# A nanobody against a Nonomuraea Roadblock/LC7 protein

The starting design is a 115-residue nanobody set against the helices of a Roadblock/LC7 domain-containing protein from Nonomuraea.

Target sequence: MDNLKQGALGIDLMISELVDADPGITHAAVISTDGRPLATTLHLAPGRAELLASYACELLKLAWGAATGFNAGSAHQVMIEMGGGVLITQTINDHLGLAVLADPECDLGNVAWHITHVANEVRQTVTPDVQKALHATRFR

Starting binder: QVQLQESGGGLVQAGGSLRLSCAVSGIIFSSSRMYWYRQAPGKQRELVAIIGYSGKAFYADSAKGRFTISRDNTKNTVYLQMDNLKPEDTAVYYCNAFYNGRQYWGQGTQVTVSS

Backbone model:
């Protein structure tokens, strides 16, 4: 219990600091690859966290399909530049992703760098047991 | 060359206090998250506390209310203040840094709490 809970709760600190470290980042979430938000940094209108997770999940699935189709290994990151912002999703492992919303005038290189490093840190702290606890605790 | 050096461990009676230090070199300390882990004999290594580069802290349930993690960026040092120590706190305590996508570990310092 303690080890599983500790790892899962530490993820909130990591994504909170991601938003704090880059002024262009407005929101971050760890999502399941089945389309559910597992941890978030920002309160959104009802259903917006679920919307973010759903889109991030589908983008990563498409990216994995492209990587497979071009024999390019695994997919790592997808970015959508929109008129009102940027959505970036990053693979953590087979079951988890990191999704970030950023301002349209953000420094994309810095944002991508921060996302990659946080995703790697989450990946190294999440074991199968921690992942199971995260799914059970946050979004029963 | 990255180095983490723990100090401050020792023998203490139950109810006592210890302050652990971890001096860090070879990284940009102000950009790292710092972790304290511990490992008791025959048990898996477990997280005790995290301090972020912002100064935000997270504590395992076993440490909450008794331990305080802090950092001094001018000294490149992270601290763990351990109060109201119990025999179950007996373990080797490890400092860990996550910096630029990699983990770095110290060699550990022994804490022994006698009843």
């Amino acid at each position: 219990m303690d080890n599983l809970k500790q790892g899962a709760l530490g993820i909130d600190l990591m994504i909170s600091e991601l938003v704090d470290a880059d002024p262009g980042i407005t929101h971050a979430a760890v999502i399941s690859t089945d389309g559910r938000p597992l941890a978030t940094t920002l309160h959104l209108a009802p259903g917006r966290a679920e919307l973010l997770a759903s889109y991030a999940c589908e983008l990563l699935k498409l990216a994995w399909g492209a990587a497979t189709g071009f024999n390019a290994g695994s997919a790592h990151q997808v970015m959508i530049e929109m008129g009102g912002g940027v959505l970036i999703t990053q693979t953590i492992n087979d079951h988890l992703g990191l999704a970030v919303l950023a301002d349209p005038e953000c420094d994309l290189g810095n944002v991508a760098w921060h996302i990659t490093h946080v995703a790697n840190e989450v990946r190294q702290t999440v074991t199968p047991d921690v992942q199971k606890a995260l799914h059970a605790t946050r979004f029963r | 060359q990255v180095q983490l050096q723990e100090s401050g461990g020792g023998l203490v009676q139950a109810g006592g206090s210890l302050r652990l230090s971890c001096a860090v070199s070879g990284i940009i300390f102000s950009s790292s998250r710092m972790y304290w882990y511990r490992q008791a004999p025959g048990k898996q290594r477990e997280l005790v506390a995290i301090i972020g580069y912002s100064g935000k802290a997270f504590y395992a349930d076993s440490a909450k209310g008794r331990f305080t993690i802090s950092r001094d960026n001018t000294k490149n040092t992270v601290y763990l203040q351990m109060d109201n120590l119990k025999p179950e706190d007996t373990a080797v305590y490890y400092c860990n840094a996550f910096y630029n996508g990699r983990q770095y570990w110290g060699q550990g310092t022994q804490v022994t709490v006698s009843s």

Numbering is sequential along each chain, without an antibody scheme. The binder's CDR2 lies along the target helix carrying L9, L13, E17 and D20, CDR3 rests near target Q124, and CDR1 reaches both E17 and E121. All structures and effects on binding here are computed, not measured. Mutated positions are the binder's, and the residues they contact are the target's.

## The CDR1 and CDR2 face

The first variant changes R to Y at position 33, where the arginine packs on M14 and forms salt bridges with E17 and E121. With this mutation, predicted binding goes down sharply. No reliable pose emerges, plausibly because these glutamates lose their positive partner.

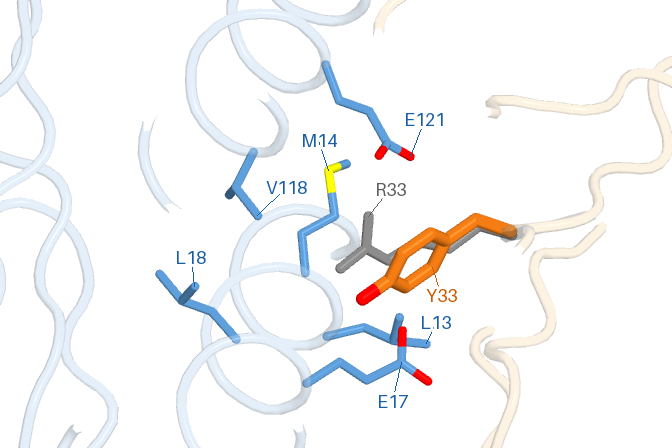
R to Y at position 33, overlaid on the earlier pose near target M14, E17 and E121, with the old side chain gray, the new one orange and target residues blue. The close-ups each come from a single predicted structure, whose polar contacts are dashed; the description keeps to bonds found in a majority of the models.

I to T at position 50 replaces a side chain that only grazes G10 and L13. The target is expected to find this a much looser partner. The model cannot place it with confidence, a cost those light contacts do not explain.

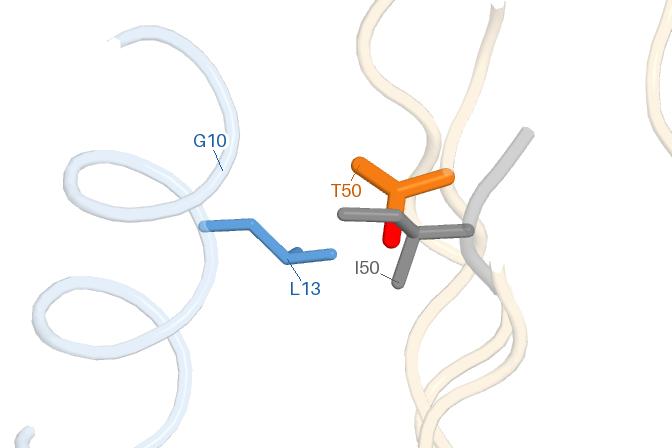
I to T at position 50, beside target G10 and L13.

K to Y at position 56 removes a lysine that packs on L13, hydrogen-bonds to S16 and pairs with D20. In silico, this should lower affinity. Tyrosine keeps only the L13 contact, and although binder Q103 now meets Q124, the lost charge pairing probably matters more.

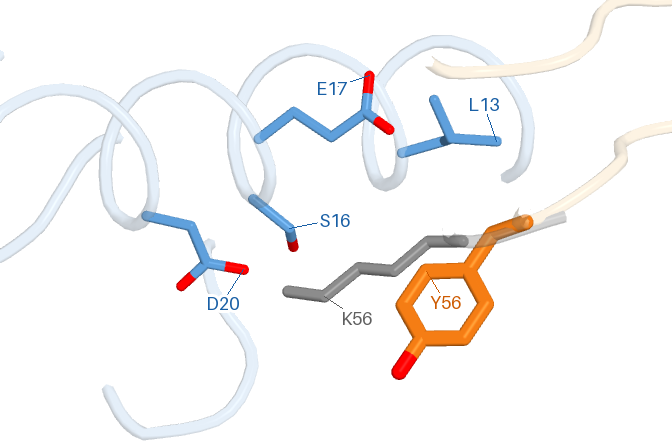
K to Y at position 56, with target L13, S16 and D20.

Y to S at position 35 alters a hydrogen-bond partner of E121. Predicted affinity falls steeply. The pose becomes uncertain, and serine is likely too short to reach the glutamate.

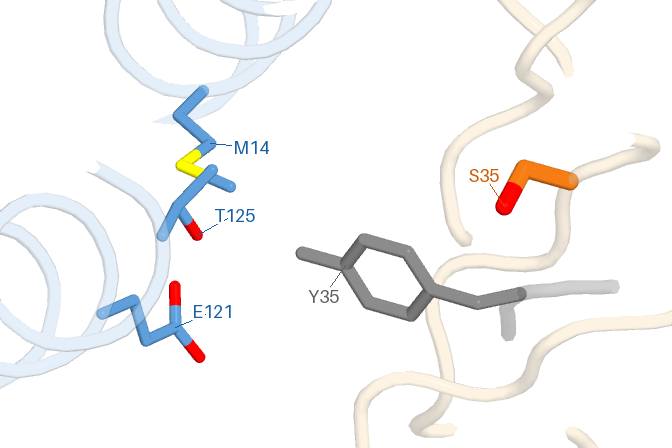
Y to S at position 35, near target M14 and E121.

## CDR3 and the glutamate-facing positions

G to H at position 101 adds a side chain where glycine skims H117, N120 and Q124. Versus the running best, this variant is predicted to be the stronger binder, and it is carried forward. Histidine packs on T116 and H117 and hydrogen-bonds to N120, apparently filling unused space. Binder F98 also gains H117, and binder Q103 gains Q124.

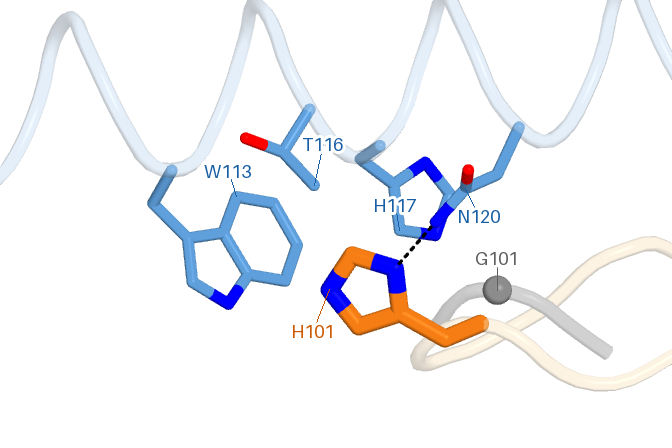
G to H at position 101, with target T116, H117 and N120.

R to F at position 33 replaces the arginine, which now packs on L13 and M14 while still pairing with E17 and E121. Modelled binding drops heavily, leaving no dependable pose. As with tyrosine, a ring alone seems unable to make up for the salt bridges.

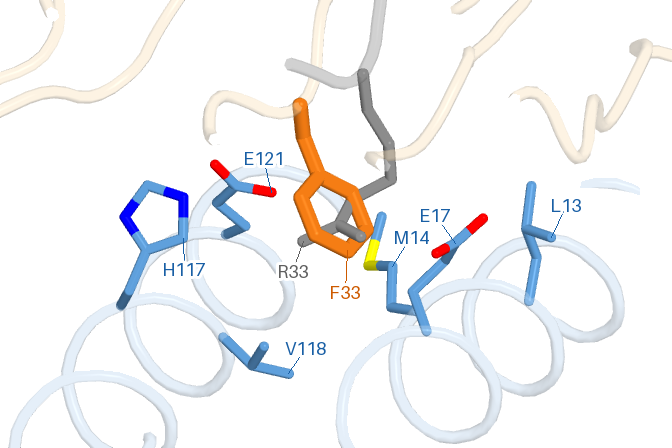
R to F at position 33, near target M14, E17 and E121.

F to L at position 98 replaces a ring resting on H117, N120, E121 and Q124. The target should find this a far looser partner, by prediction. The variant has no settled placement, suggesting that leucine covers this helix less well than a flat ring.

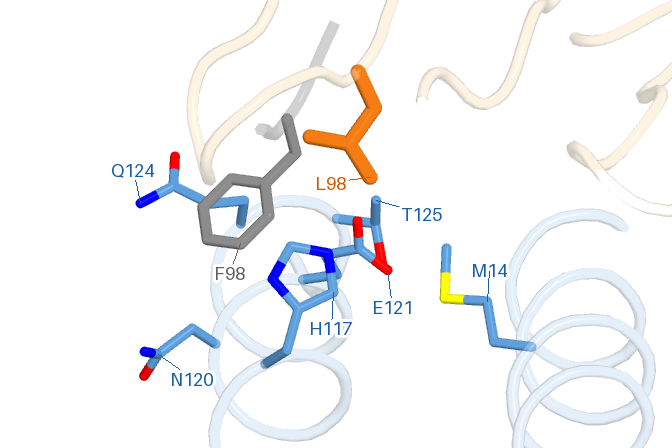
F to L at position 98, near target H117, E121 and Q124.

S to V at position 54 changes a residue that packs on E17 and hydrogen-bonds to it through both side chain and backbone. In silico, affinity should be much lower. Valine still packs on E17, as binder R33 now does too, but the loss of hydrogen bonding likely hurts in this pose.

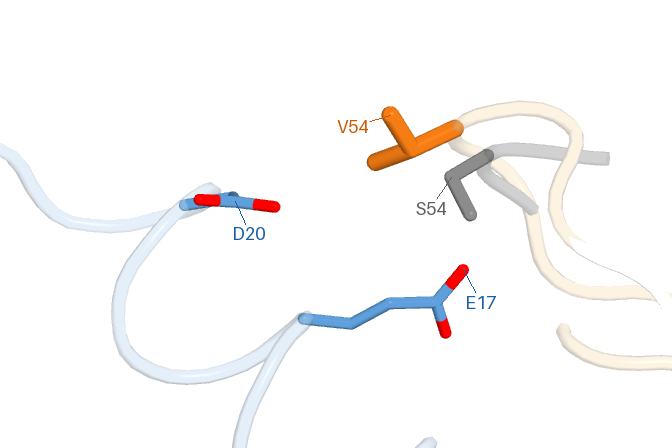
S to V at position 54, with target E17 and D20.

## The loops around target E17

The next variant combines S to I at position 31, R to F at position 33, S to V at position 54 and K to R at position 56. Binder S31 has no steady contact, R33 pairs with E17 and E121, S54 hydrogen-bonds to E17, and K56 meets L13 and S16. Predicted affinity rises, and this becomes the running best.

The pose shifts. Binder I31 packs on W113 and H117, with a backbone hydrogen bond to the latter, and F33 covers L13, M14 and E121. V54 packs on E17, D20 and A21, R56 forms a salt bridge with D20, and both bond to E17 through their backbones. Binder Y53 trades its packing on E17 for H114 and H117. F33 and V54 each scored poorly alone, so the new pose probably accommodates them, but no single mutation can be credited.

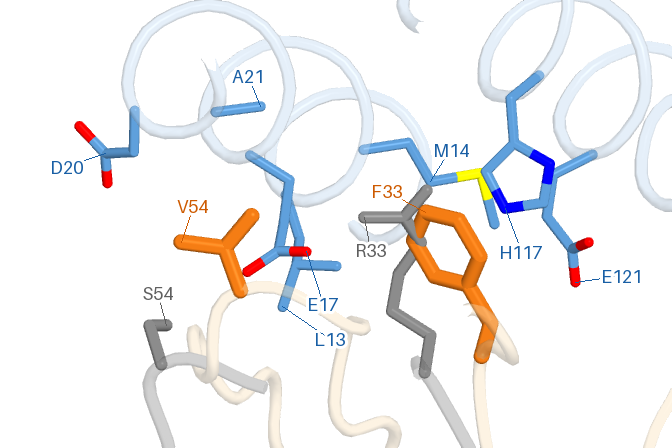
R to F at position 33 and S to V at position 54, with target M14, E17, A21 and E121.

Another variant combines Y to W at position 35, Y to P at position 53, V to G at position 54 and R to Y at position 56. The old residues engage E121, the H114 patch, A21 and D20, respectively. Versus the running best, it is probably much the weaker binder in the model. No credible pose remains, and the blame cannot be divided among the mutations.

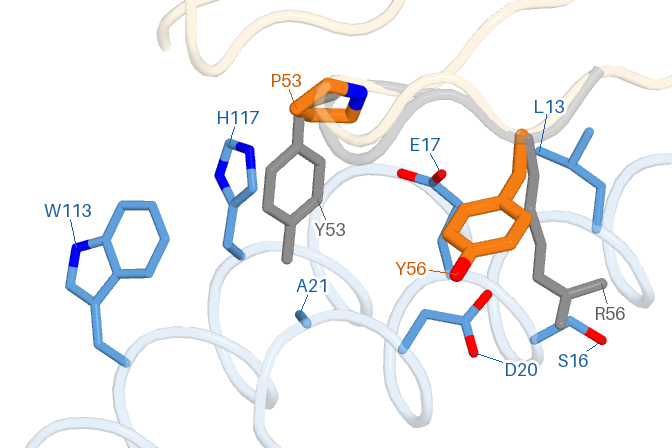
R to Y at position 56 and Y to P at position 53, overlaid on the earlier pose near target E17, D20 and H117.

V to S at position 54 restores the original residue where valine packs on E17, D20 and A21. Computed binding goes far down, without a trustworthy pose. The preference has reversed, presumably because the shifted loop relies on valine's packing.

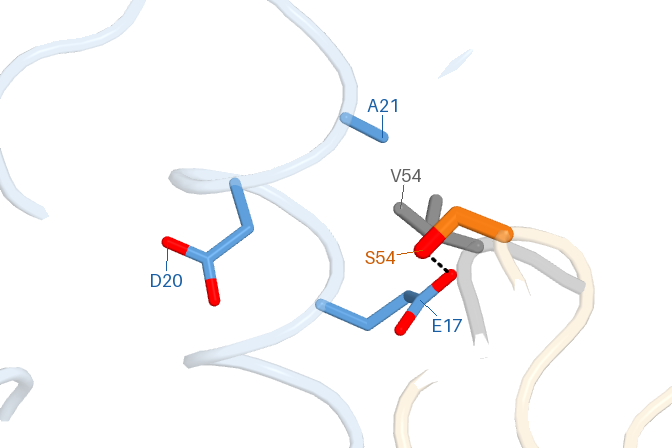
V to S at position 54, near target E17, D20 and A21.

Y to S at position 53, G to E at position 55, F to H at position 58 and R to I at position 102 come together. Binder Y53 sits on A21, H114, H117 and V118, G55 bonds to E17 through its backbone, F58 covers Q6, L9, G10 and L13, and R102 brushes Q124. The target is predicted to find this a much looser partner. Its placement is unresolved; lost aromatic packing or a new acid near E17 could contribute, though neither is isolated.

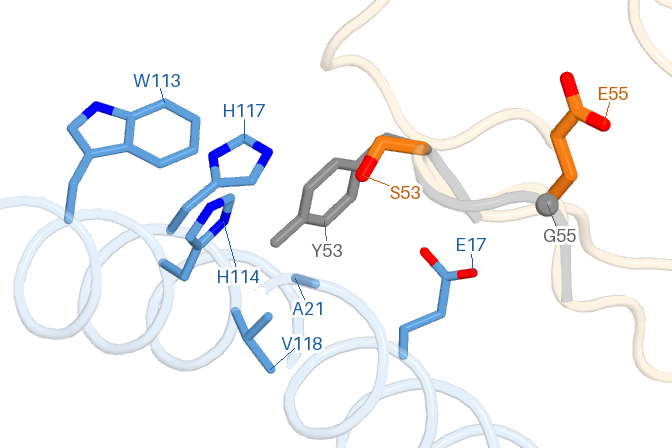
Y to S at position 53 and G to E at position 55, overlaid on the earlier pose near target E17, H114 and H117.

G to Y at position 52 adds bulk where glycine lightly meets L13 and E17. In silico, this should greatly lower affinity. The model finds no convincing pose, likely because a ring has no room between loop and helix.

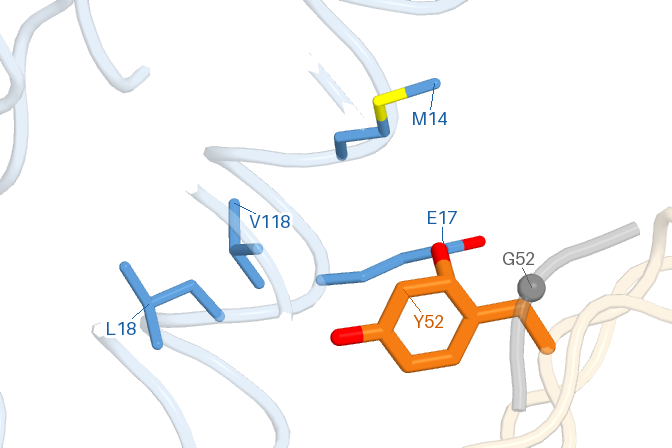
G to Y at position 52, near target M14, E17 and L18.

## The leucine patch and neighbouring polar contacts

F to A at position 58 removes the ring lying on Q6, L9, G10 and L13. Modelled affinity rises, and the mutation is kept. Alanine retains L9 and L13, while binder I50 gains L13, F33 gains E17, and Y35 releases M14 and T125. The smaller residue may let the binder settle closer.

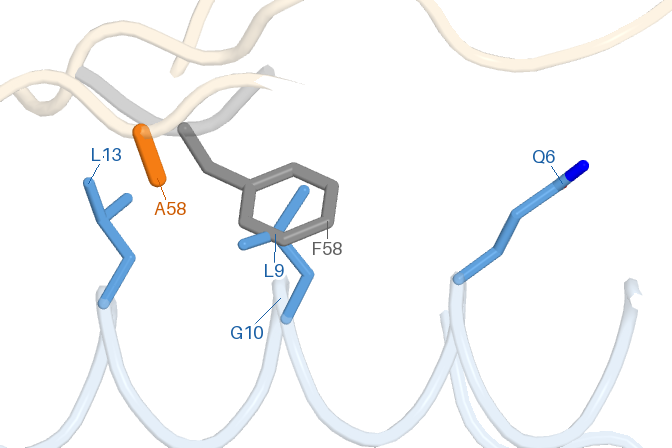
F to A at position 58, with target Q6, L9 and L13.

Y to F at position 35 deletes the hydroxyl that bonds to E121. Versus the running best, this is predicted to be the weaker binder. The ring barely reaches M14 and E121, and binder F98 loses T125. Together with the serine result, this suggests that both reach and hydroxyl count.

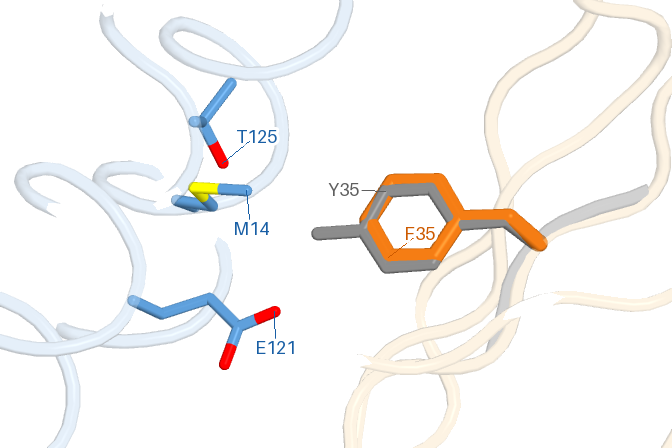
Y to F at position 35, with target M14 and E121.

A to Y at position 58 puts a ring where alanine meets L9 and L13. Predicted binding goes down markedly. Tyrosine touches the same leucines and binder Y35 regains M14, so the contacts do not explain the drop, though crowding would fit the advantage of alanine over phenylalanine.

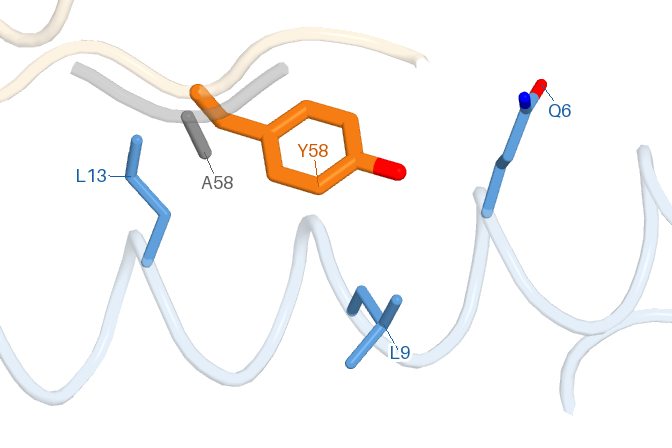
A to Y at position 58, with target L9 and L13.

R to W at position 56 replaces an arginine that lies along L13, S16 and E17 and pairs with D20. The target is expected to find this a far looser partner. No firm pose results, and as with tyrosine, the missing positive charge is a likely cause.

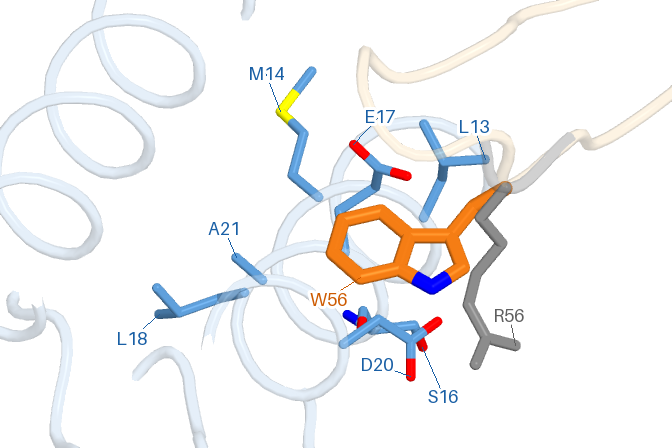
R to W at position 56, overlaid on the earlier pose near target S16, E17 and D20.

Y to F at position 59 alters a residue that just grazes L9. In silico, affinity should be about unchanged, and the running best stays. Phenylalanine makes the same faint contact, so the hydroxyl seems to matter little.

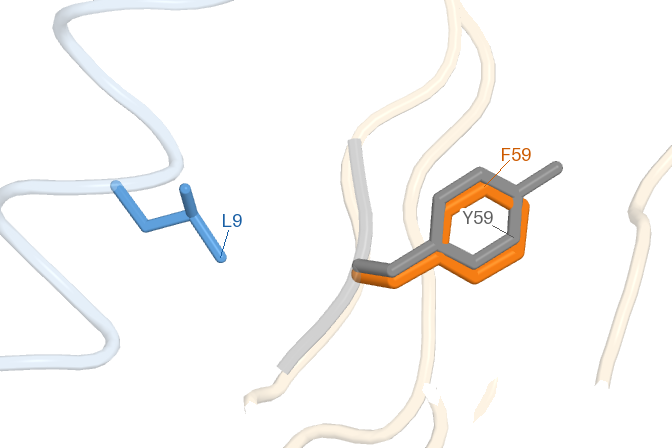
Y to F at position 59, beside target L9.

## The interface as a whole

The best design carries I31, F33, V54, R56, A58 and H101. It has a confidently modelled interface and is predicted to bind far better than the start.

Final binder: QVQLQESGGGLVQAGGSLRLSCAVSGIIFSISFMYWYRQAPGKQRELVAIIGYVGRAAYADSAKGRFTISRDNTKNTVYLQMDNLKPEDTAVYYCNAFYNHRQYWGQGTQVTVSS

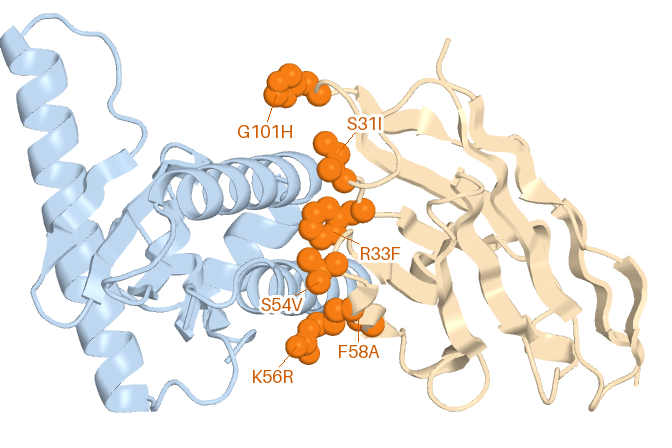
The final complex, with the target pale blue, the binder pale orange and the side chains that differ from the start as orange spheres.

The predictions favor a binder that grips target E17 with the backbone of positions 53 to 56, offers D20 a positive side chain from position 56, and gives E121 a tyrosine hydroxyl from position 35. Around these, binder I31 and Y53 cover the patch of target W113, H114 and H117, and F33 lies over L13 and M14. CDR3 does best with phenylalanine at 98 and histidine at 101, both ending up against target Q124.

They also favor glycine at 52, alanine at 58 and isoleucine at 50, and disfavor rings at 52, 56 and 58. Positions 33 and 54 depend on context: arginine and serine suit the starting pose, while phenylalanine and valine are favored only as part of the combination that shifts it.